Minibinder design against the flagellar protein FliL

The target was FliL from Gammaproteobacteria, a protein associated with the flagellar motor; the sequence shown may be just one domain of it.

Target sequence: MSLMMSLSNKPRTFALLLLCSVMSSISYAEEDEKPIPAYVELKPNFVVNHIGNESQLKYIKTSISIRTDETKKELIEANMPLVRDAIVMFLSSRTTEQVTGAIAREKTRADAAIAVNTALEEETGTTPVQDILFASFVTQ

Starting binder, a helical minibinder of 74 residues: DQQRFIEEFFRRHPEFAGFPNERVLLNFLSIFYGAEDDEEAALREARALFEFHKRRYGLPESFFDLFLALFREQ

Backbone model:
């Protein structure tokens, strides 16, 4: 109603725009298209062995959260065992070099997101993970 | 450590040896070690994970009970 009143000051829209179909098209394109960000915290934390150099095994202890949006949060939560399995398998296959230093951890974080999305796509047909966050990341 | 646990589990229960059961054991150990003092959270999450893998791989209920028995010995 107030949008109709503000548009009435424009001669072109005022002339024929009482055709409400045009206003309907404009209004629903504007506001509700952005998904609201959401996060899924994966508890308990993860403790996973990874293959170190030679025969020495080292483990990773980390807190993990998944960034997604509100429309996909329940999908991830409903498949939590699949998500955890993908993460455990991914982390267990990392080497010390892949998790040491900021550049290596950034690549590992990106690859973790791919691994989880691959598993979820096979089960659900969607790839809902926007990012994986390692909140505390300790290696031995 | 996790590797020693898995080797002992399959030594005691050779009928479960190999993939995918090793994968399931890795998931259980991650949960229990990651939960630290919160055993109730660990049991809840491990049960959910077992039910998922039971549907996926056809695991018997005894598999989870045997895991818990060995874990509690350690």
């Amino acid at each position: 109603m107030s949008l109709m009143m503000s548009l009435s000051n424009k001669p072109r829209t005022f002339a024929l725009l009482l055709l409400c179909s045009v206003m309907s098209s404009i209004s629903y394109a504007e506001e509700d298209e952005k998904p609201i960000p959401a996060y899924v915290e994966l508890k308990p934390n993860f403790v996973v062995n990874h293959i170190g150099n030679e025969s020495q095994l080292k483990y990773i202890k980390t807190s993990i959260s998944i960034r997604t949006d509100e429309t996909k949060k329940e999908l991830i939560e409903a498949n939590m065992p699949l998500v955890r399995d993908a993460i455990v398998m991914f982390l267990s296959s990392r080497t010390t070099e892949q998790v040491t230093g900021a550049i290596a951890r950034e690549k590992t974080r990106a690859d973790a997101a791919i691994a989880v999305n691959t598993a979820l796509e096979e089960e659900t047909g969607t790839t809902p993970v926007q990012d994986i966050l390692f909140a505390s990341f300790v290696t031995q | 450590d996790q590797q020693r646990f898995i080797e002992e589990f399959f030594r005691r229960h050779p009928e479960f040896a190999g993939f995918p059961n090793e994968r399931v054991l890795l998931n259980f150990l991650s949960i229990f070690y990651g939960a630290e003092d919160d055993e109730e959270a660990a049991l809840r999450e491990a049960r959910a994970l077992f039910e998922f893998h039971k549907r996926r791989y056809g695991l018997p209920e005894s598999f989870f009970d045997l895991f818990l028995a060995l874990f509690r010995e350690q």

The site on FliL combined a strand (Phe46 to Asn49), the loops flanking it (including Pro44 and Ile51) and a helical face bearing Pro81, Leu82, Arg84, Asp85, Val88 and Met89. Every structure and binding outcome here came from computation rather than experiment. Each candidate was made from the best design so far, called the baseline, and compared with it. Substitutions always refer to binder residues.

1. Ala41Ile and Leu49Lys changed helix 3, where Ala41 grazed target Pro44 and Leu49 rested on target Pro81. The pair amounted to a large downgrade in predicted binding and was dropped. No reliable bound structure emerged. A branched side chain or a new charge might have disturbed the fit, but this candidate could not separate the two.

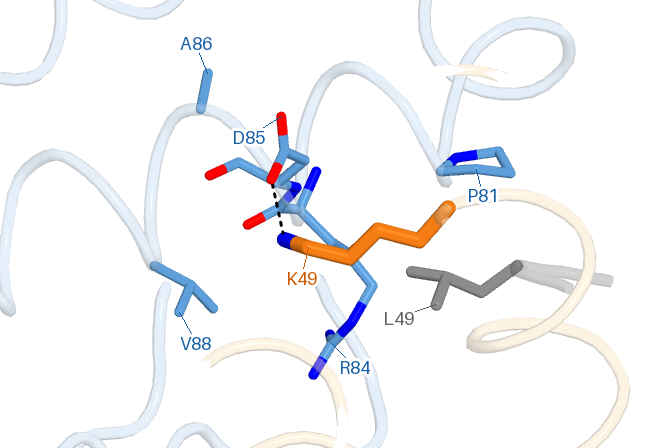
Leu49Lys near target Pro81, Arg84 and Asp85, with the old side chain gray, the new one orange and target residues blue. Here and below, any dashes link polar atoms that lie close in one sampled model; a bond that most other predictions lack is treated as absent in the text.

2. Ser30Gly and Glu36Asp altered a helix 2 serine that hydrogen-bonded to the backbone of target Val47 and a loop glutamate that formed a salt bridge with target Lys61. The candidate was flagged as probably far looser in the prediction and was discarded. Its placement on FliL was uncertain. Glycine lacks a hydroxyl and tends to weaken helices, while aspartate has less reach than glutamate; either could have mattered.

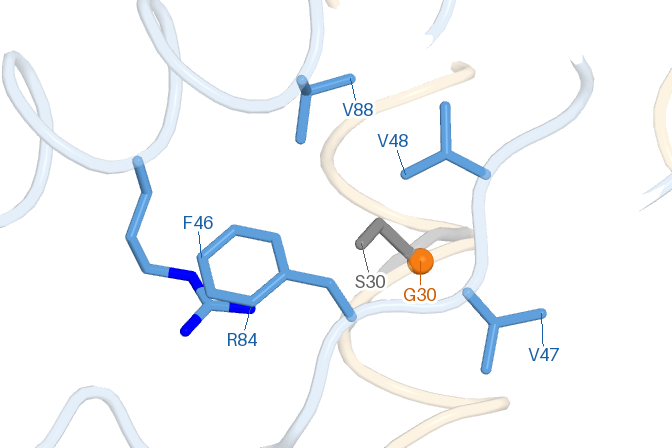
Ser30Gly beside target Phe46, Val47 and Val48.

3. Ala41Leu and His53Tyr were both in helix 3, where Ala41 only brushed target Pro44 and His53 lay against target Asp85. In short, better binding was predicted, and both substitutions entered the baseline. Leu41 now pressed against Pro44, and Tyr53 added a hydrogen bond to Asp85, although binder Asn27 lost its packing against that aspartate. Better coverage of the proline ring and a new partner for the carboxylate were both plausible contributors.

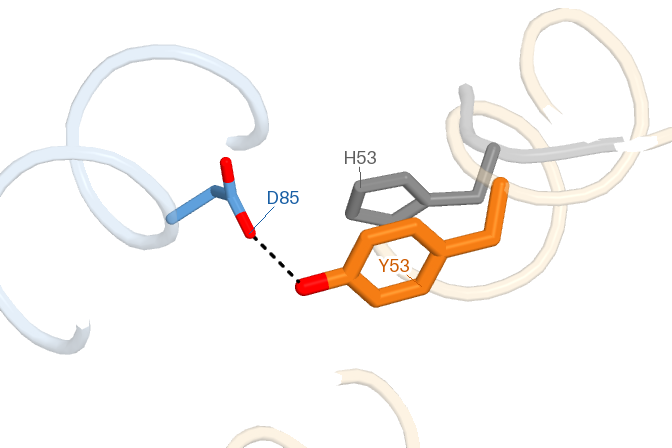
His53Tyr with target Asp85.

4. Leu49Lys was tried alone, replacing the helix 3 leucine that touched target Pro81. Predicted affinity was far lower than the baseline's, so leucine stayed. Lysine still reached Pro81, but it brought a positive charge close to target Arg84. Repulsion was the likely cause, and it may also have contributed to the result of candidate 1.

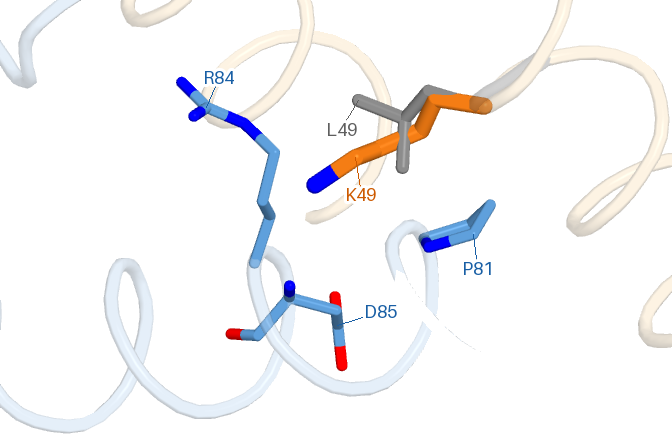
Leu49Lys among target Pro81, Arg84 and Asp85.

5. Ile31Glu replaced a helix 2 isoleucine that leaned on target Pro44. The direction of predicted binding was steeply downward, and the substitution was rejected. The binder was modelled in a different pose, with Glu31 against target Ala102 and salt-bridged to target Arg105. A carboxylate probably suited the nonpolar proline contact poorly, and the new ion pair did not make up for leaving it.

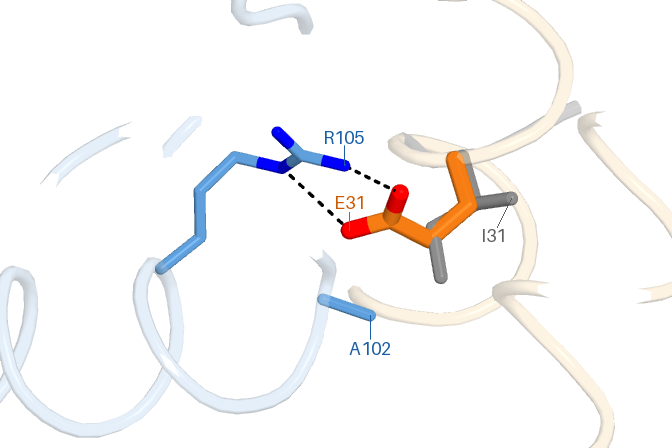
Ile31Glu with target Ala102 and Arg105, the old binder overlaid on the new pose.

6. Leu49Gln put an amide in place of the helix 3 leucine against target Pro81. With it present, the binder's hold was predicted to tighten, and Gln49 joined the baseline. Glutamine kept the contact with Pro81 and added a hydrogen bond to its backbone. It apparently offered a donor that leucine lacked, without the charge that lysine had placed near target Arg84.

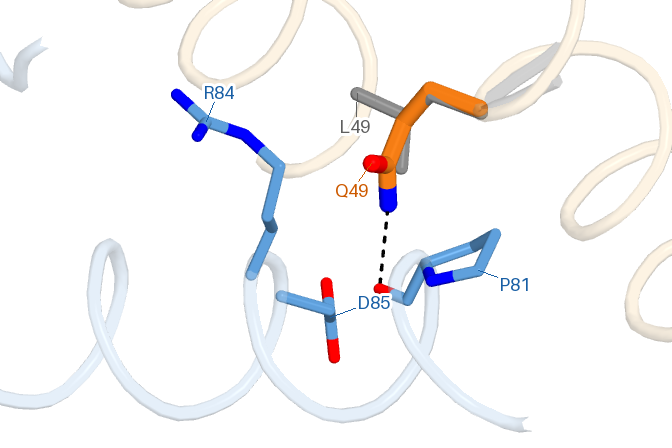
Leu49Gln among target Pro81, Arg84 and Asp85.

7. Ala35Leu enlarged a helix 2 residue in contact with target Pro44. It counted as a major downgrade in computed binding, and alanine was retained. Leu35 still touched Pro44, but binder Leu41 no longer did, and binder Arg23 lost its packing against target Asp85. The space around the proline seemed too tight for a second leucine.

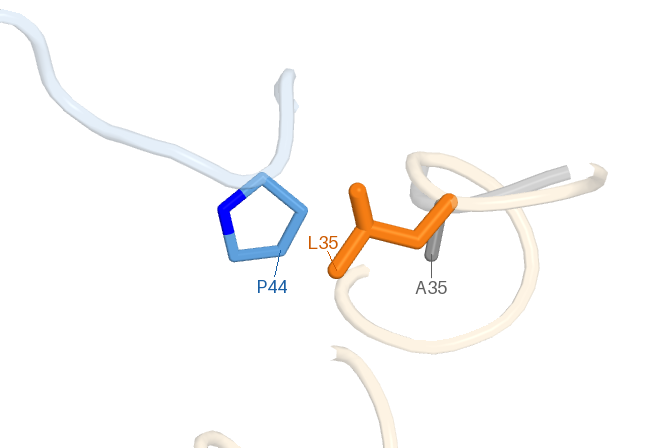
Ala35Leu against target Pro44.

8. Arg23Phe and Tyr33Trp changed helix 2. Arg23 had touched target Met89 and Asp85, forming a salt bridge with the latter, and Tyr33 had covered target Val47. The pair was flagged as probably indistinguishable from the baseline in predicted binding and was not kept. Phe23 retained only Met89, and Trp33 stayed on Val47. Binder Arg56 took up a salt bridge with Asp85, while binder Glu22 and Leu26 reached target Ile51, which may have offset the lost ion pair.

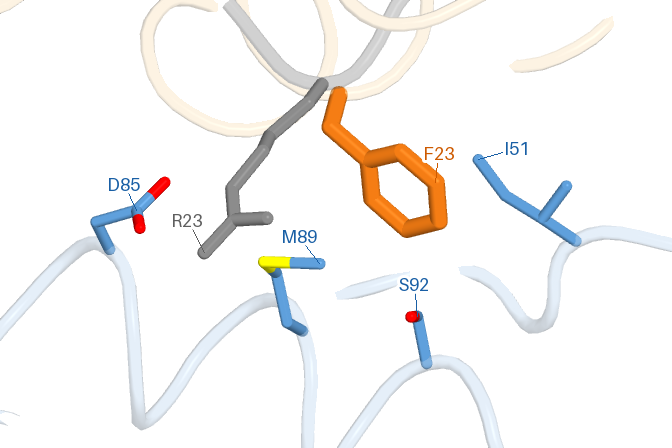
Arg23Phe near target Ile51, Asp85, Met89 and Ser92.

9. Arg23Leu and Ser30Phe, in helix 2, removed the arginine that met target Asp85 and Met89 and the hydroxyl bonded to the backbone of target Val47. The short version was much worse predicted binding, and neither was adopted. Leu23 kept Met89, binder Arg56 again paired with Asp85, and Phe30 touched target Val47, Val48 and Val88 without a hydrogen bond. Since candidate 8 had tolerated losing the arginine, Phe30 was the likelier problem.

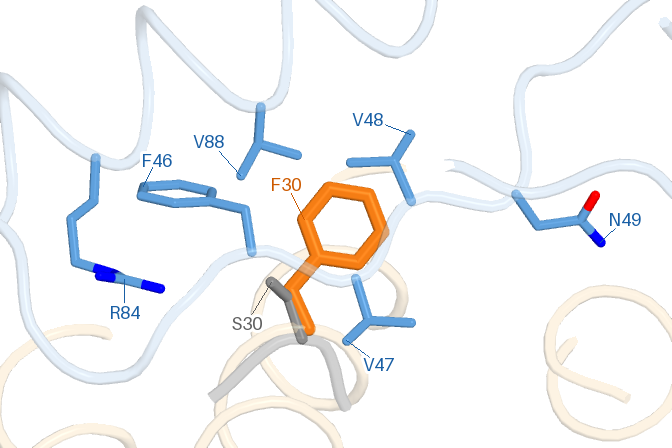
Ser30Phe beside target Val47, Val48 and Val88.

10. Gln2Ala shortened a helix 1 residue that touched target Asn49 and hydrogen-bonded to the backbones of target Val47 and Asn49. Computed affinity was similar to the baseline's, so the baseline stood. Ala2 kept only the packing against Asn49. Binder Leu26 gained contacts with target Asn49 and Ile51, and binder Arg23 lost its packing against target Asp85. The glutamine's hydrogen bonds were apparently dispensable, or were offset by the new packing.

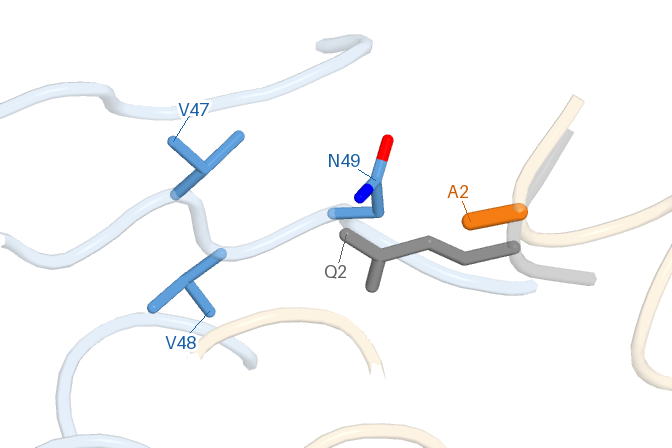
Gln2Ala beside target Val47, Val48 and Asn49.

11. Asp65Glu lengthened an acidic residue in helix 4 that had no consistent contact with FliL. Predicted binding moved in neither direction, and the substitution was left out. Glu65 had no consistent contact either, so a neutral result was unsurprising for a swap that preserved the charge away from the interface.

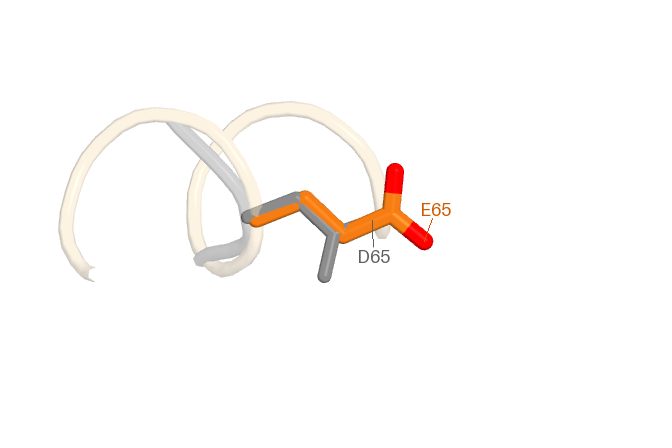
Asp65Glu, with no target residue close enough to be drawn.

12. Gln2Ala was combined with Asn21Val. In helix 1, Gln2 had touched target Asn49 and bonded to the backbones of target Val47 and Asn49; in helix 2, Asn21 had no lasting target contact. With both substitutions present, the hold was predicted to tighten, and both were carried forward. Ala2 stayed against Asn49, binder Ile6 and Glu22 gained target Ile51, and binder Leu26 gained Asn49. Because Gln2Ala alone had been neutral, the gain seemed to need Val21, by itself or with Ala2. Val21 made no lasting contact, so any effect was presumably indirect, perhaps through the seating of the helices.

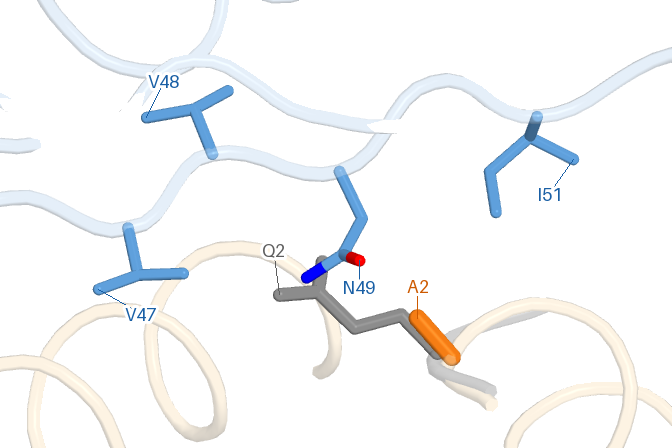
Gln2Ala near target Val47, Asn49 and Ile51.

13. Asn27Trp and Tyr33Met were in helix 2, where Asn27 hydrogen-bonded to target Asp85 and touched target Val88, and Tyr33 lay over target Val47. Together they were a severe downgrade in predicted binding and were dropped. Trp27 spread over target Arg84, Asp85 and Val88 without the hydrogen bond, and Met33 still met Val47. Binder Glu22 and Leu26 lost target Ile51 and Asn49, respectively. The bulky indole may have displaced the helix, though losing the ring at position 33 could also have counted.

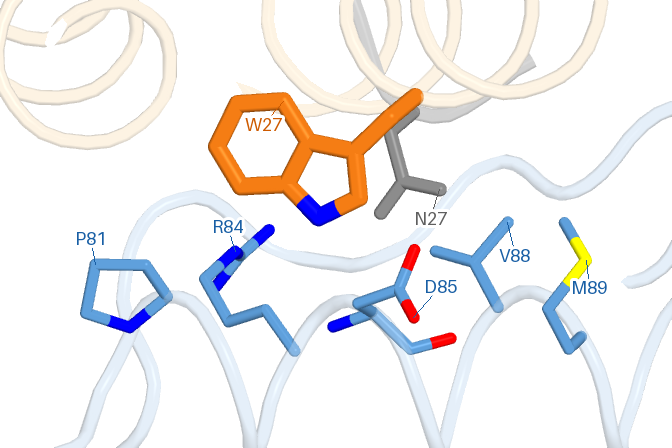
Asn27Trp against target Arg84, Asp85 and Val88.

14. Ser30Asp and Gly34Ser changed helix 2, where Ser30 bonded to the backbone of target Val47 and Gly34 skimmed target Pro44, Asn45 and Val47. The prediction flagged the pair as probably no different from the baseline, which was retained. Asp30 kept a backbone hydrogen bond with Val47, formed a salt bridge with target Arg84 and touched target Phe46, Val47 and Val88. Ser34 bonded to the Asn45 backbone and touched Asn45 and Phe46. However, binder Ile31, Ala35 and Leu41 all lost Pro44, so the gains and losses may have cancelled.

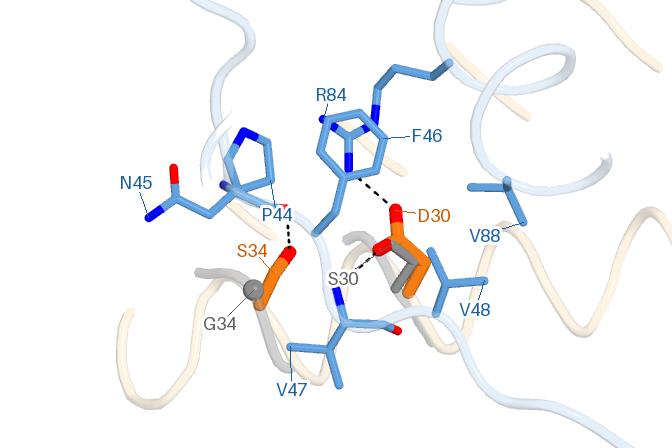
Ser30Asp and Gly34Ser near target Pro44, Asn45, Phe46, Val47 and Arg84.

15. Ala2Gly trimmed the helix 1 residue against target Asn49, and Arg23Gln replaced the helix 2 arginine that touched target Met89 and was salt-bridged to target Asp85. In brief, no real change in binding was predicted, and neither was kept. Gly2 made only a faint contact with Asn49, while Gln23 held on to Met89 and hydrogen-bonded to Asp85. A neutral donor appeared able to stand in for the charge.

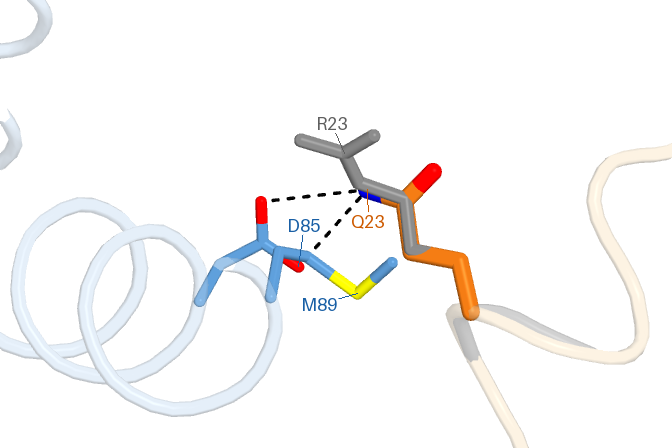
Arg23Gln with target Asp85 and Met89.

16. Glu36Asp was tried alone on a loop residue that, in this baseline, only just reached target Lys61. Modelled affinity was similar, and glutamate remained. Asp36 formed a salt bridge with Lys61, and binder Gly34 gained a backbone-to-backbone hydrogen bond with target Asn45, but binder Arg56 lost its salt bridge to target Glu123. The exchange seemed roughly even. It also pointed to Ser30Gly as the main liability in candidate 2, although the baseline had changed since then.

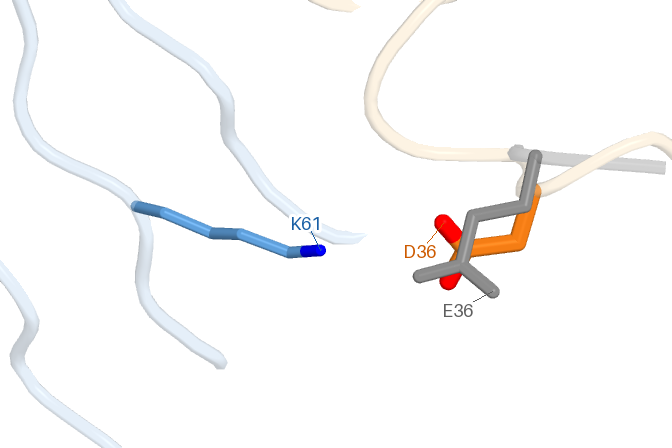
Glu36Asp with target Lys61.

17. Ser30Ile and Gly34Tyr enlarged two helix 2 residues, the serine bonded to the backbone of target Val47 and the glycine lying lightly against target Pro44, Asn45 and Val47. Predicted binding turned sharply downward, and the pair was rejected. The complex could not be modelled with confidence. Isoleucine has no side-chain group for the hydrogen bond, and tyrosine may have been too large for a spot so near the target backbone.

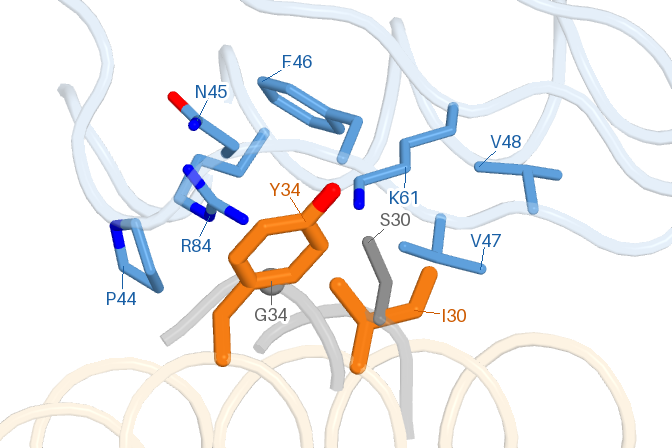
Ser30Ile and Gly34Tyr near target Pro44, Asn45, Phe46 and Val47.

18. Tyr33Phe in helix 2 and Phe52Trp in helix 3 exchanged the rings that covered target Val47 and target Pro81, Leu82 and Asp85, respectively. With both present, the binder's grip was expected to hold steady, and the baseline was unchanged. Each new ring kept the same partners, although binder Asn27 lost its hydrogen bond to Asp85 and binder Arg56 its salt bridge to target Glu123. Both positions appeared to accept more than one aromatic shape.

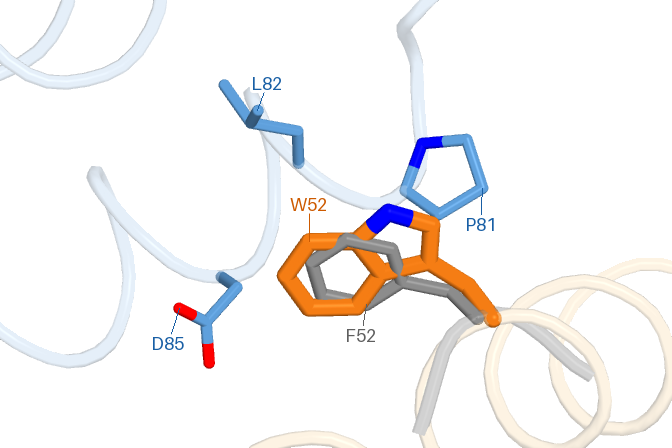
Phe52Trp against target Pro81, Leu82 and Asp85.

19. Asn27Arg and Ile31Val changed helix 2, where Asn27 bonded to target Asp85 and touched target Val88, and Ile31 met target Pro44. The pair was a large downgrade in predicted binding and was discarded. Arg27 formed a salt bridge with Asp85 and touched Val88 and target Met89, Val31 stayed on Pro44, and binder Leu41 gained target Lys43. As in candidate 13, binder Glu22 and Leu26 lost target Ile51 and Asn49. This suggested that a large residue at position 27 shifted the helix, though the smaller Val31 may have shared responsibility.

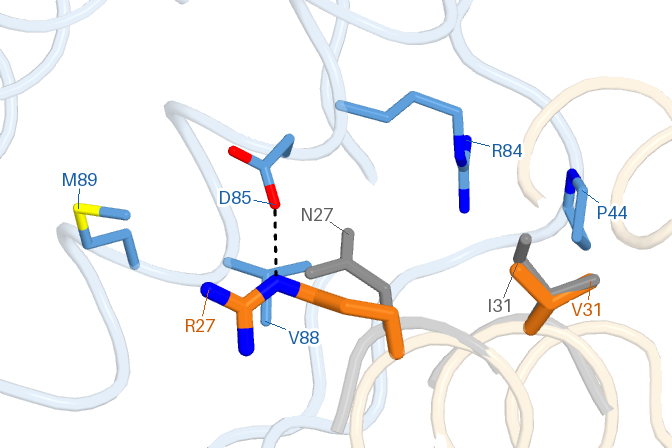
Asn27Arg and Ile31Val near target Pro44, Asp85, Val88 and Met89.

The best design overall was candidate 12, which carried Gln2Ala, Asn21Val, Ala41Leu, Leu49Gln and His53Tyr. It was predicted to bind far better than the starting design, and its interface was modelled with confidence.

Final binder: DAQRFIEEFFRRHPEFAGFPVERVLLNFLSIFYGAEDDEELALREARAQFEFYKRRYGLPESFFDLFLALFREQ

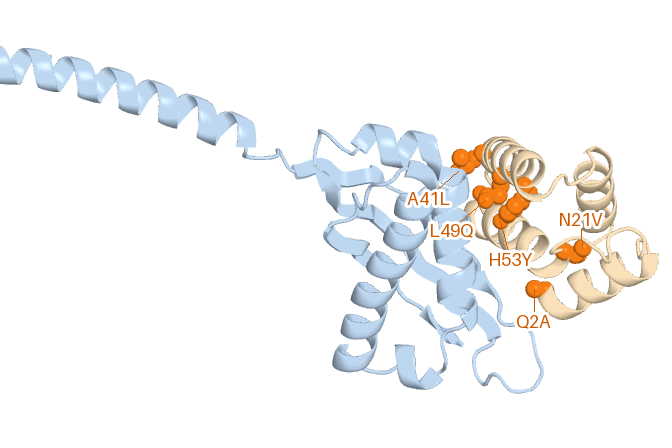
The final complex, with the target pale blue, the binder pale orange and the side chains that differ from the start as orange spheres.

The predictions favored a snug, mostly nonpolar cluster around target Pro44, built from binder Ile31, Ala35 and Leu41, with Glu45 alongside. Along the target strand, they favored a small hydrogen-bonding residue at binder position 30 for the Val47 backbone and an aromatic ring at position 33. Binder Ala2, Gln3, Ile6, Glu22 and Leu26 covered target Asn49 and Ile51, in a design that also carried Val21 outside the interface.

On the target's helical face, the predictions favored neutral polar Gln49 at Pro81, an aromatic at binder position 52 over Pro81 and Leu82, and compact Asn27 with Tyr53 as hydrogen-bond partners for Asp85. Binder position 23 was more permissive, with arginine, glutamine and phenylalanine all keeping contact with target Met89.

The clearest things to avoid were lysine at binder position 49, near target Arg84, glutamate at position 31 and leucine at position 35. Paired substitutions also argued, less directly, against large residues at positions 27 and 34 and against glycine or hydrophobic residues at position 30. Added salt bridges did not by themselves bring better predicted binding, particularly when packing around target Pro44 or Ile51 was lost.